Changing a minibinder against a DUF2750 protein

The target is a DUF2750 domain-containing protein from Bacillota.

Target sequence: MSETKAAELRTYTYEELAGHDVYELAHSGWTGEVYWSEDSLYLTDDDDGLPMLLPLFYEGPIPDFRWDAPNCISLYDWAEIRQEALDKDAACFERLFREIDAWLTEEDRQAGCFWILGI

Starting binder: SRFLRDLREIYKEVGEVLESGELPPEDLYRIIREMREAFKGRSESARRVIDKLERAVDEGNLRIAEGWAKVLFYILKSYIEEYEELERLQ

Folding the sequences together gives this model.
Amino acid sequence: MSETKAAELRTYTYEELAGHDVYELAHSGWTGEVYWSEDSLYLTDDDDGLPMLLPLFYEGPIPDFRWDAPNCISLYDWAEIRQEALDKDAACFERLFREIDAWLTEEDRQAGCFWILGI
Amino acid sequence: SRFLRDLREIYKEVGEVLESGELPPEDLYRIIREMREAFKGRSESARRVIDKLERAVDEGNLRIAEGWAKVLFYILKSYIEEYEELERLQ
Repeated sequence: MSETKAAELRTYTYEELAGHDVYELAHSGWTGEVYWSEDSLYLTDDDDGLPMLLPLFYEGPIPDFRWDAPNCISLYDWAEIRQEALDKDAACFERLFREIDAWLTEEDRQAGCFWILGI
Repeated sequence: SRFLRDLREIYKEVGEVLESGELPPEDLYRIIREMREAFKGRSESARRVIDKLERAVDEGNLRIAEGWAKVLFYILKSYIEEYEELERLQ
């Protein structure tokens, strides 16, 4: 019996990457120079994650989101994006947001942000 | 500039396709061709989005094609705004 949830989005760890185009999610302490950190989380464009998620940024609280440059994502904006995503399609998004929220550190929560580093 | 004019035309076309809600493949393929010509020798990351849109259209996956078309729409908006500012500063 196989899993047929191709529409269920997920994140990837550094070790899980397989040569895909990816967006790196970096913790709040990101200094502007280091990419491909082992403690970052990753989204790929080979499954449905990016095309389903990115429009929520543009249509919501981050109309200036840069797909090709680093973005500081406030946790306040992130909560709004999460709510909109879950309202639209909880089965698609629940895992993705749970994994990202679990990945956030106490330092991230204190800083109130994390980074999406663009392609 | 010709680039900015081309982007504005494509932006309008993508917006109309998205607003219609039907995503006709022939319109999407035309947009893909126009985008490739406009971005020839430019942004590899934008061209990757164009490739992903084409794959979705080829596979008949309208949900994914709509997602990538929306991403493309907002990429075009970003480029248009950036180039309008650059022209204003010149």

Every structure and binding outcome here is computed, and none has been measured.

1. Would p.Ser43Lys + p.Arg55Gln + p.Tyr74His be a gain or a loss for binding? Prediction: a gain. Binder positions 43 and 55 give up marginal contacts, while His74 keeps packing on target Tyr58 but leaves target Glu59. The benefit may lie with the binder's unchanged Arg48, which adds packing on target Asp21 and a salt bridge to target Asp45. All three changes carry forward.

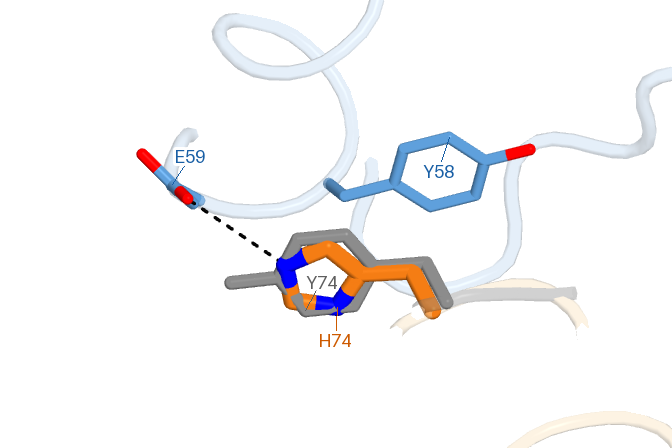
The binder's p.Tyr74His beside target Tyr58 and Glu59, with the old side chain gray, the new one orange and target residues blue. Only one of the repeated predictions is pictured each time, with dashes for its possible hydrogen bonds; the discussion ignores those that don't recur across predictions.

2. Is the p.Glu22Lys + p.Ser45Lys + p.Ile64Val variant a stronger binder? Prediction: no, it binds about as well. The binder's Lys45 trades hydrogen bonds with target Trp67 and Asp68 for packing on target Trp67 and Ile119, plus a hydrogen bond to the latter's backbone. Val64 swaps target Pro51 for Met52, and binder position 22 stays clear of the interface. The exchanges may cancel, and none is kept.

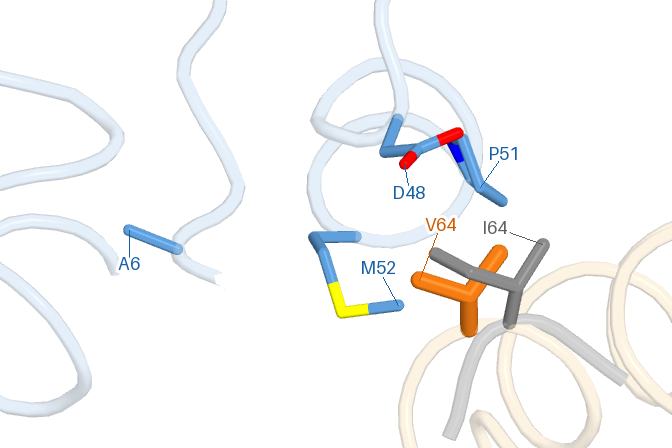
p.Ile64Val with target Asp48, Pro51 and Met52.

3. Would p.Lys43Tyr + p.Ala46Val + p.Lys52His bind better or worse than the best design so far? Prediction: worse. Neither Tyr43 nor Val46 of the binder holds a steady contact. His52 still hydrogen-bonds to target Asp45, but the salt bridge to target Asp46 disappears. A mostly neutral histidine probably suits this acidic loop less than lysine does.

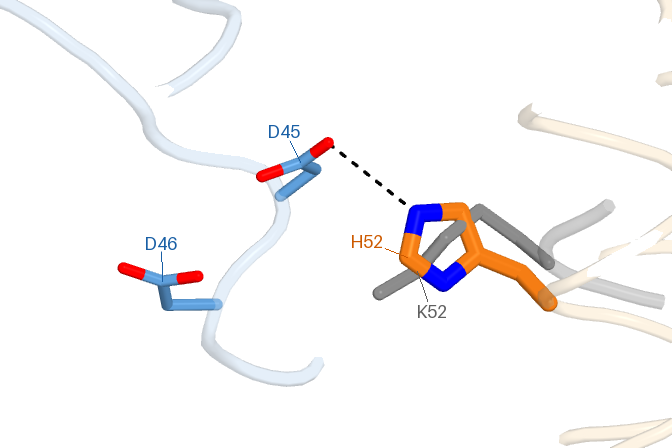
p.Lys52His with target Asp45 and Asp46.

4. How is binding affected by p.Arg63Val + p.His74Leu + p.Ile75Val? Prediction: very negatively. No reliable bound arrangement emerges, so the new contacts are unknown. The replaced binder residues supplied a salt bridge to target Asp89 and packing on target Met52, Tyr58 and Trp67. Disturbing all of these together may be too much.

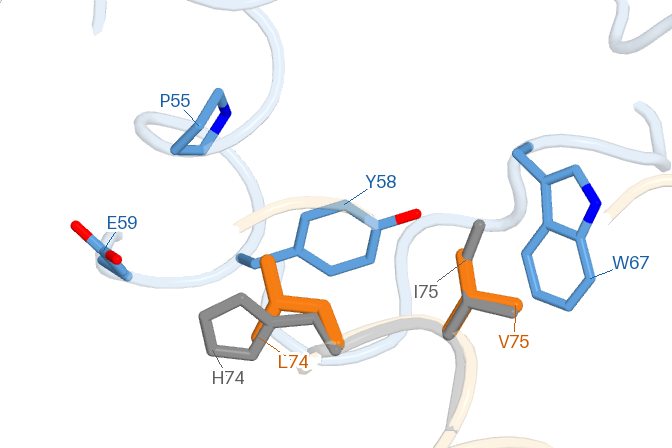
p.His74Leu + p.Ile75Val laid onto the earlier design's pose, with target Tyr58, Glu59 and Trp67.

5. What's the likely effect of p.Arg48Asn + p.Ile75Val + p.Glu82Asn? Prediction: a loss in binding. The binder's Arg48 formed salt bridges with target Asp21, Asp45 and Asp46, whereas the short, neutral asparagine only hydrogen-bonds to Asp45. Binder position 82 also loses its salt bridge to target Arg66. Val75 still packs on target Trp67, making the lost charge pairs the likelier cause.

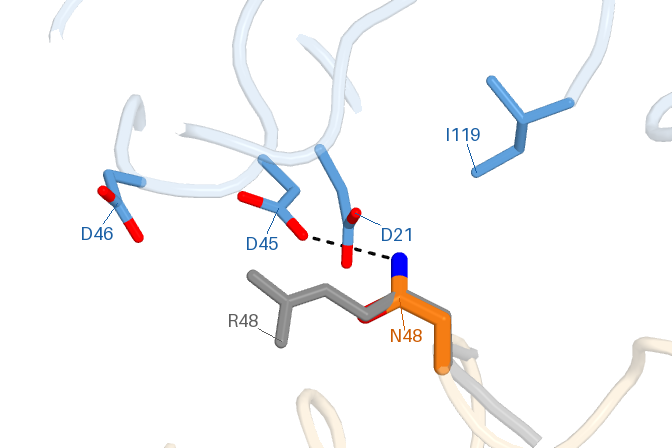
p.Arg48Asn with target Asp21, Asp45 and Asp46.

6. Is p.Ser45Ala + p.Ile64Lys + p.Gly67Ala + p.His74Tyr any cause for worry? Prediction: yes, binding worsens greatly. The binder's Tyr74 gains a hydrogen bond to target Glu59, but Ala45 loses serine's hydrogen bonds. Lys64 leaves target Pro51, which Ala67 now presses against. That added methyl may hold the binder's helix away, though any of the changes could contribute.

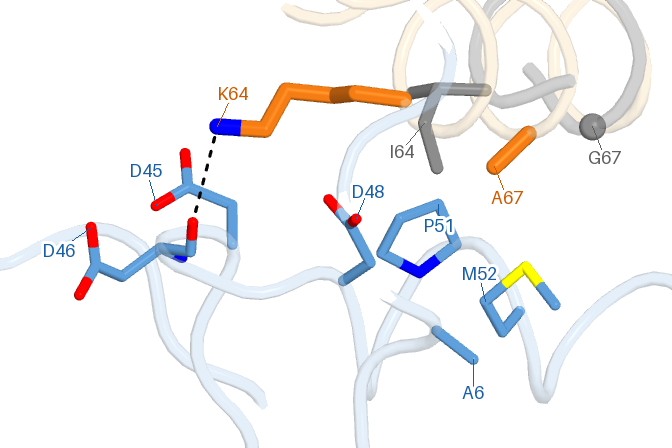
p.Ile64Lys + p.Gly67Ala with target Asp46, Asp48 and Pro51.

7. Would p.Lys43Ala + p.Gly67Ser + p.Ile75Val be a gain or a loss? Prediction: a large loss in binding. Binder position 43 remains out of contact, and Val75 loses target Trp67. Like alanine, the binder's Ser67 meets target Pro51, while its Ile64 comes off that proline and its Trp68 off target Leu50. This suggests little room for a side chain at binder position 67.

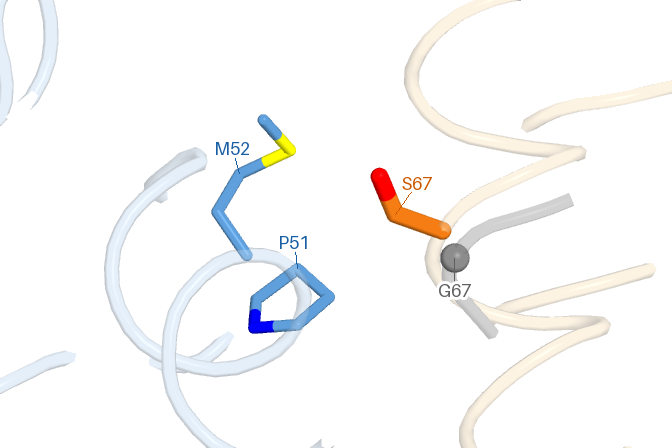
p.Gly67Ser with target Pro51 and Met52.

8. Is the p.Arg63Asp + p.Lys70Gly + p.Ile75Thr variant a stronger binder? Prediction: no, it is much weaker. Reversing the charge at binder position 63 removes both the salt bridge to target Asp89 and packing on target Met52. Gly70 loses packing on target Pro55, and Thr75 hydrogen-bonds to target Trp67 instead of packing on it. New contacts elsewhere apparently fail to compensate.

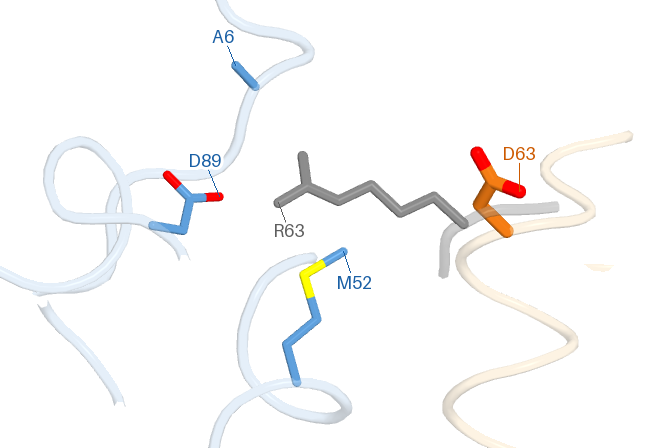
p.Arg63Asp with target Met52 and Asp89.

9. Would p.Arg30Lys + p.Ser45Lys + p.Val49Leu bind better or worse than the best design so far? Prediction: better. The binder's Lys45 again reaches target Trp67 and Ile119, and the longer Leu49 now packs on that tryptophan too. Its Lys30 has no steady contact, while its Lys70 gains a salt bridge to target Glu59. These additions seem to outweigh some contacts lost by binder Arg48 and Trp68. All three changes carry forward.

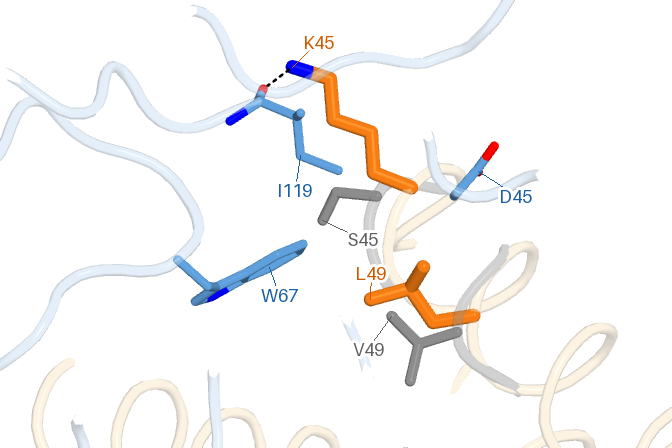
p.Ser45Lys + p.Val49Leu with target Trp67 and Ile119, the old binder laid onto the new pose.

10. How is binding affected by p.Ala46Trp + p.Arg48Asn + p.Trp68Lys + p.Ile75Val? Prediction: very negatively. The model cannot place this binder with confidence. Its Trp68 had covered target Leu50 and Pro51, a greasy patch that lysine probably fits poorly. The Arg48 salt bridge is also removed, and both Ala46 and Ile75 had touched target Trp67, so blame cannot be assigned.

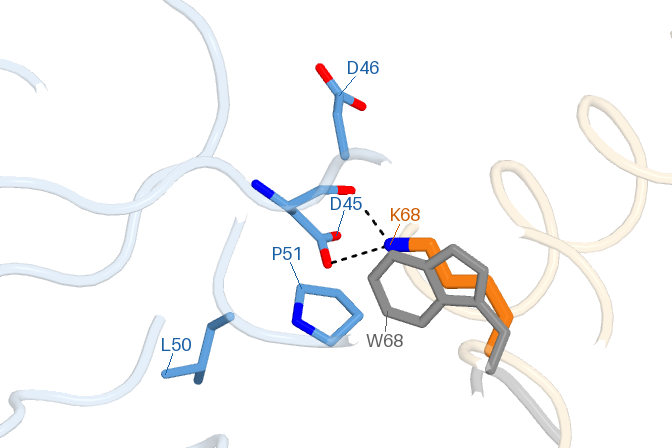
p.Trp68Lys with target Leu50 and Pro51.

11. What's the likely effect of p.Gln55Arg + p.Ile64Val + p.His74Tyr + p.Tyr79Val? Prediction: a gain in binding. The binder's restored Tyr74 packs on target Tyr58 and Glu59 and hydrogen-bonds to the glutamate. Val64 keeps only target Asp48, while Arg55 and Val79 make no steady contact. The binder's Arg48 regains its salt bridge to target Asp45. The added polar contacts may explain the gain, and all four changes carry forward.

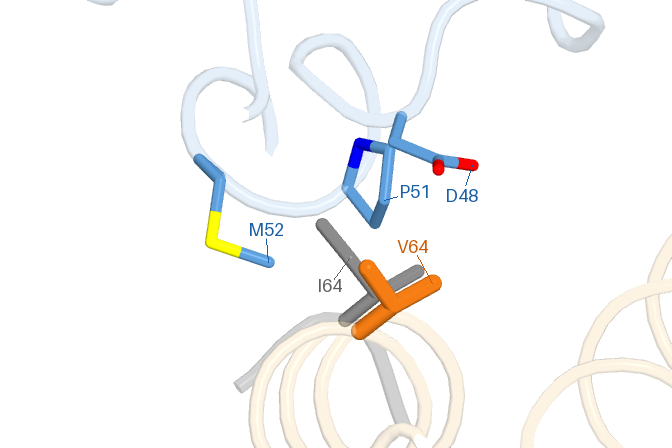
p.Ile64Val with target Asp48, Pro51 and Met52.

12. Is p.Lys45Pro + p.Arg48Met + p.Lys70Asn + p.Val71Ile any cause for worry? Prediction: yes, binding deteriorates sharply. No trustworthy complex is found. The binder loses three positive charges against an acidic target, and proline may distort its helix. Whether its Ile71 could fit where valine met target Leu54 and Pro55 remains unknown.

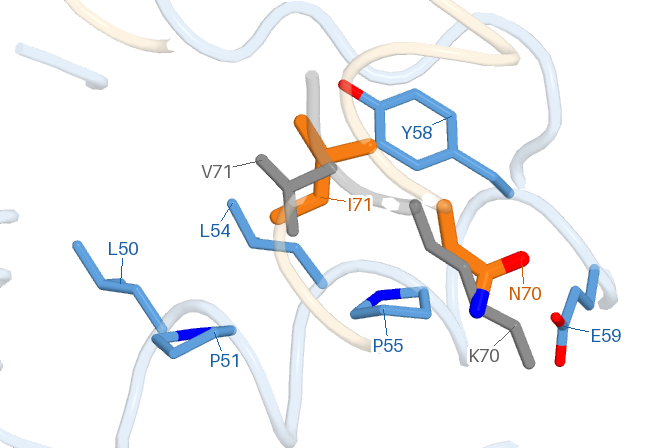
p.Val71Ile + p.Lys70Asn with target Leu54, Pro55 and Glu59.

13. Would p.Ala46Lys + p.Arg48Lys + p.Arg63Gln be a gain or a loss? Prediction: a large loss in binding. The binder shifts position, though its Lys46 still packs on target Trp67. Lys48 pairs only with target Asp21, where arginine's broad guanidinium group reached three aspartates. Gln63 keeps target Met52 but loses target Asp89. Positive charge alone seems insufficient at binder position 48.

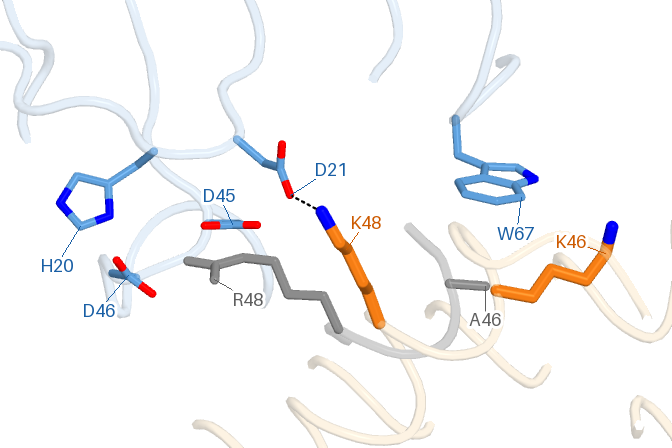
p.Arg48Lys + p.Ala46Lys with target Asp21, Asp45, Asp46 and Trp67.

14. Is the p.Lys45Arg + p.Ala46Ser + p.Arg48Ser + p.Lys52Glu variant a stronger binder? Prediction: no, it is far weaker. The binder's Arg45 hydrogen-bonds to the backbone of target Asp68 and Ile119, and its Ser46 stays on target Trp67. But Ser48 loses all steady contact, and Glu52 puts a negative charge beside target Asp45. Repulsion probably replaces attraction at this loop.

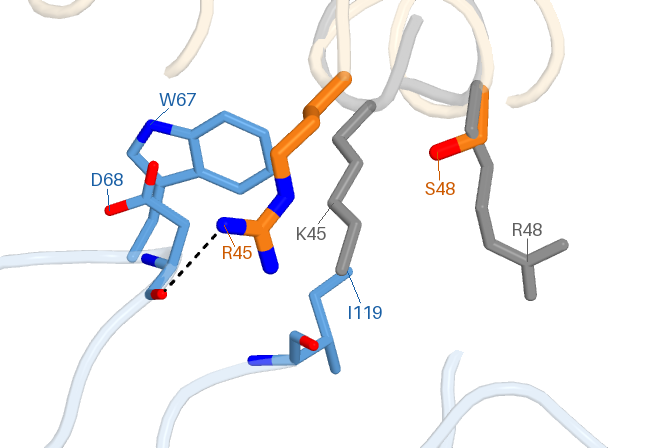
p.Lys45Arg + p.Arg48Ser with target Trp67, Asp68 and Ile119, the old binder laid onto the new pose.

15. Would p.Leu49Tyr + p.Lys52His + p.Val64His bind better or worse than the best design so far? Prediction: worse. The binder's Tyr49 adds hydrogen bonds to target Asp21 and Tyr23, and its His64 adds one to the backbone of target Asp48. Yet His52 forfeits both salt bridges, and Lys45 moves from target Ile119 toward Asp21. The new hydrogen bonds apparently do not cover the cost.

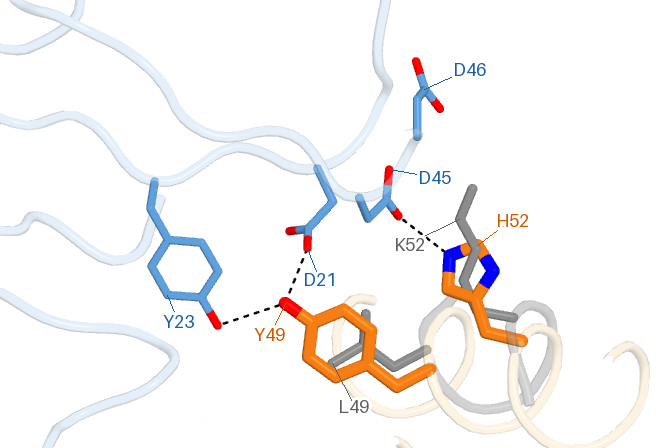
p.Lys52His + p.Leu49Tyr with target Asp21, Tyr23, Asp45 and Asp46.

16. How is binding affected by p.Lys43Tyr + p.Lys45Trp + p.Ile75Tyr? Prediction: very negatively. The binder's Trp45 abandons target Ile119 for Trp67, which its Tyr75 also packs against and its Ala46 no longer reaches. Tyr43 has no steady contact. The large rings may crowd the target's tryptophan, but the contacts do not fully explain so large a drop.

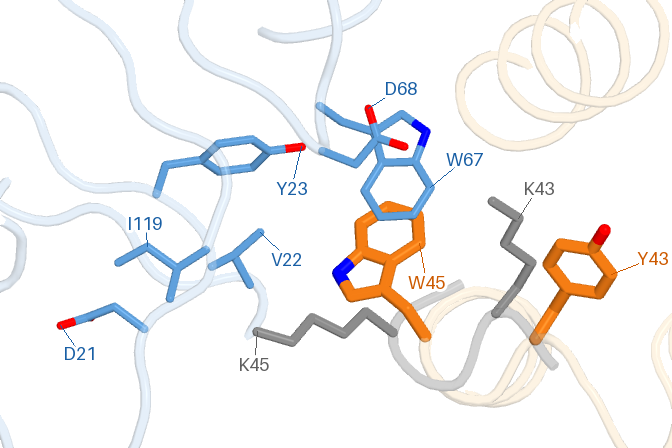
p.Lys45Trp + p.Lys43Tyr with target Trp67, Asp68 and Ile119.

The overall best comes from trial 11 and is predicted to bind far better than the start. It carries p.Arg30Lys + p.Ser43Lys + p.Ser45Lys + p.Val49Leu + p.Ile64Val + p.Tyr79Val.

Final binder: SRFLRDLREIYKEVGEVLESGELPPEDLYKIIREMREAFKGRKEKARRLIDKLERAVDEGNLRVAEGWAKVLFYILKSVIEEYEELERLQ

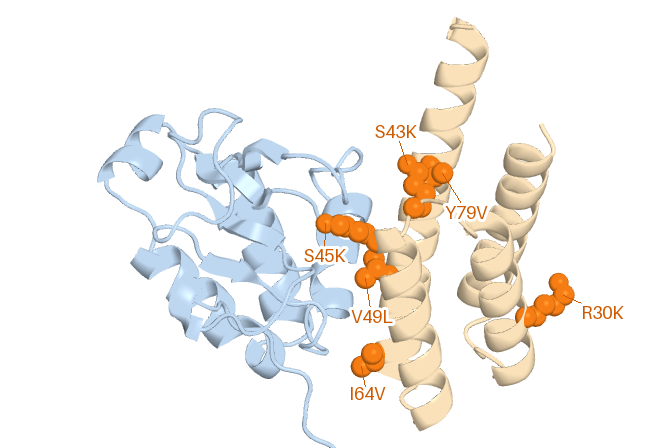
The whole final complex, with the target pale blue, the binder pale orange and side chains that differ from the start as orange spheres.

What does this target want? No change was tested alone, but the predictions favor long, positive side chains facing its acids. Binder Arg48 and Lys52 serve the target's Asp21, Asp45 and Asp46 cluster, while binder Arg63 and Lys70 pair with target Asp89 and Glu59.

They also favor fitted hydrophobic packing: binder Trp68 on target Leu50 and Pro51, Val71 on target Leu54 and Pro55, and Ala46 and Ile75 on target Trp67. Binder Lys45 usefully reaches target Ile119. Position 74 appears to suit a ring against target Tyr58, with both histidine and tyrosine featuring in predicted gains.

The predictions argue against neutral or acidic replacements for those four positive residues, and even against lysine at binder position 48. They also discourage any side chain at binder position 67, proline or tryptophan at 45, and replacing Ile75.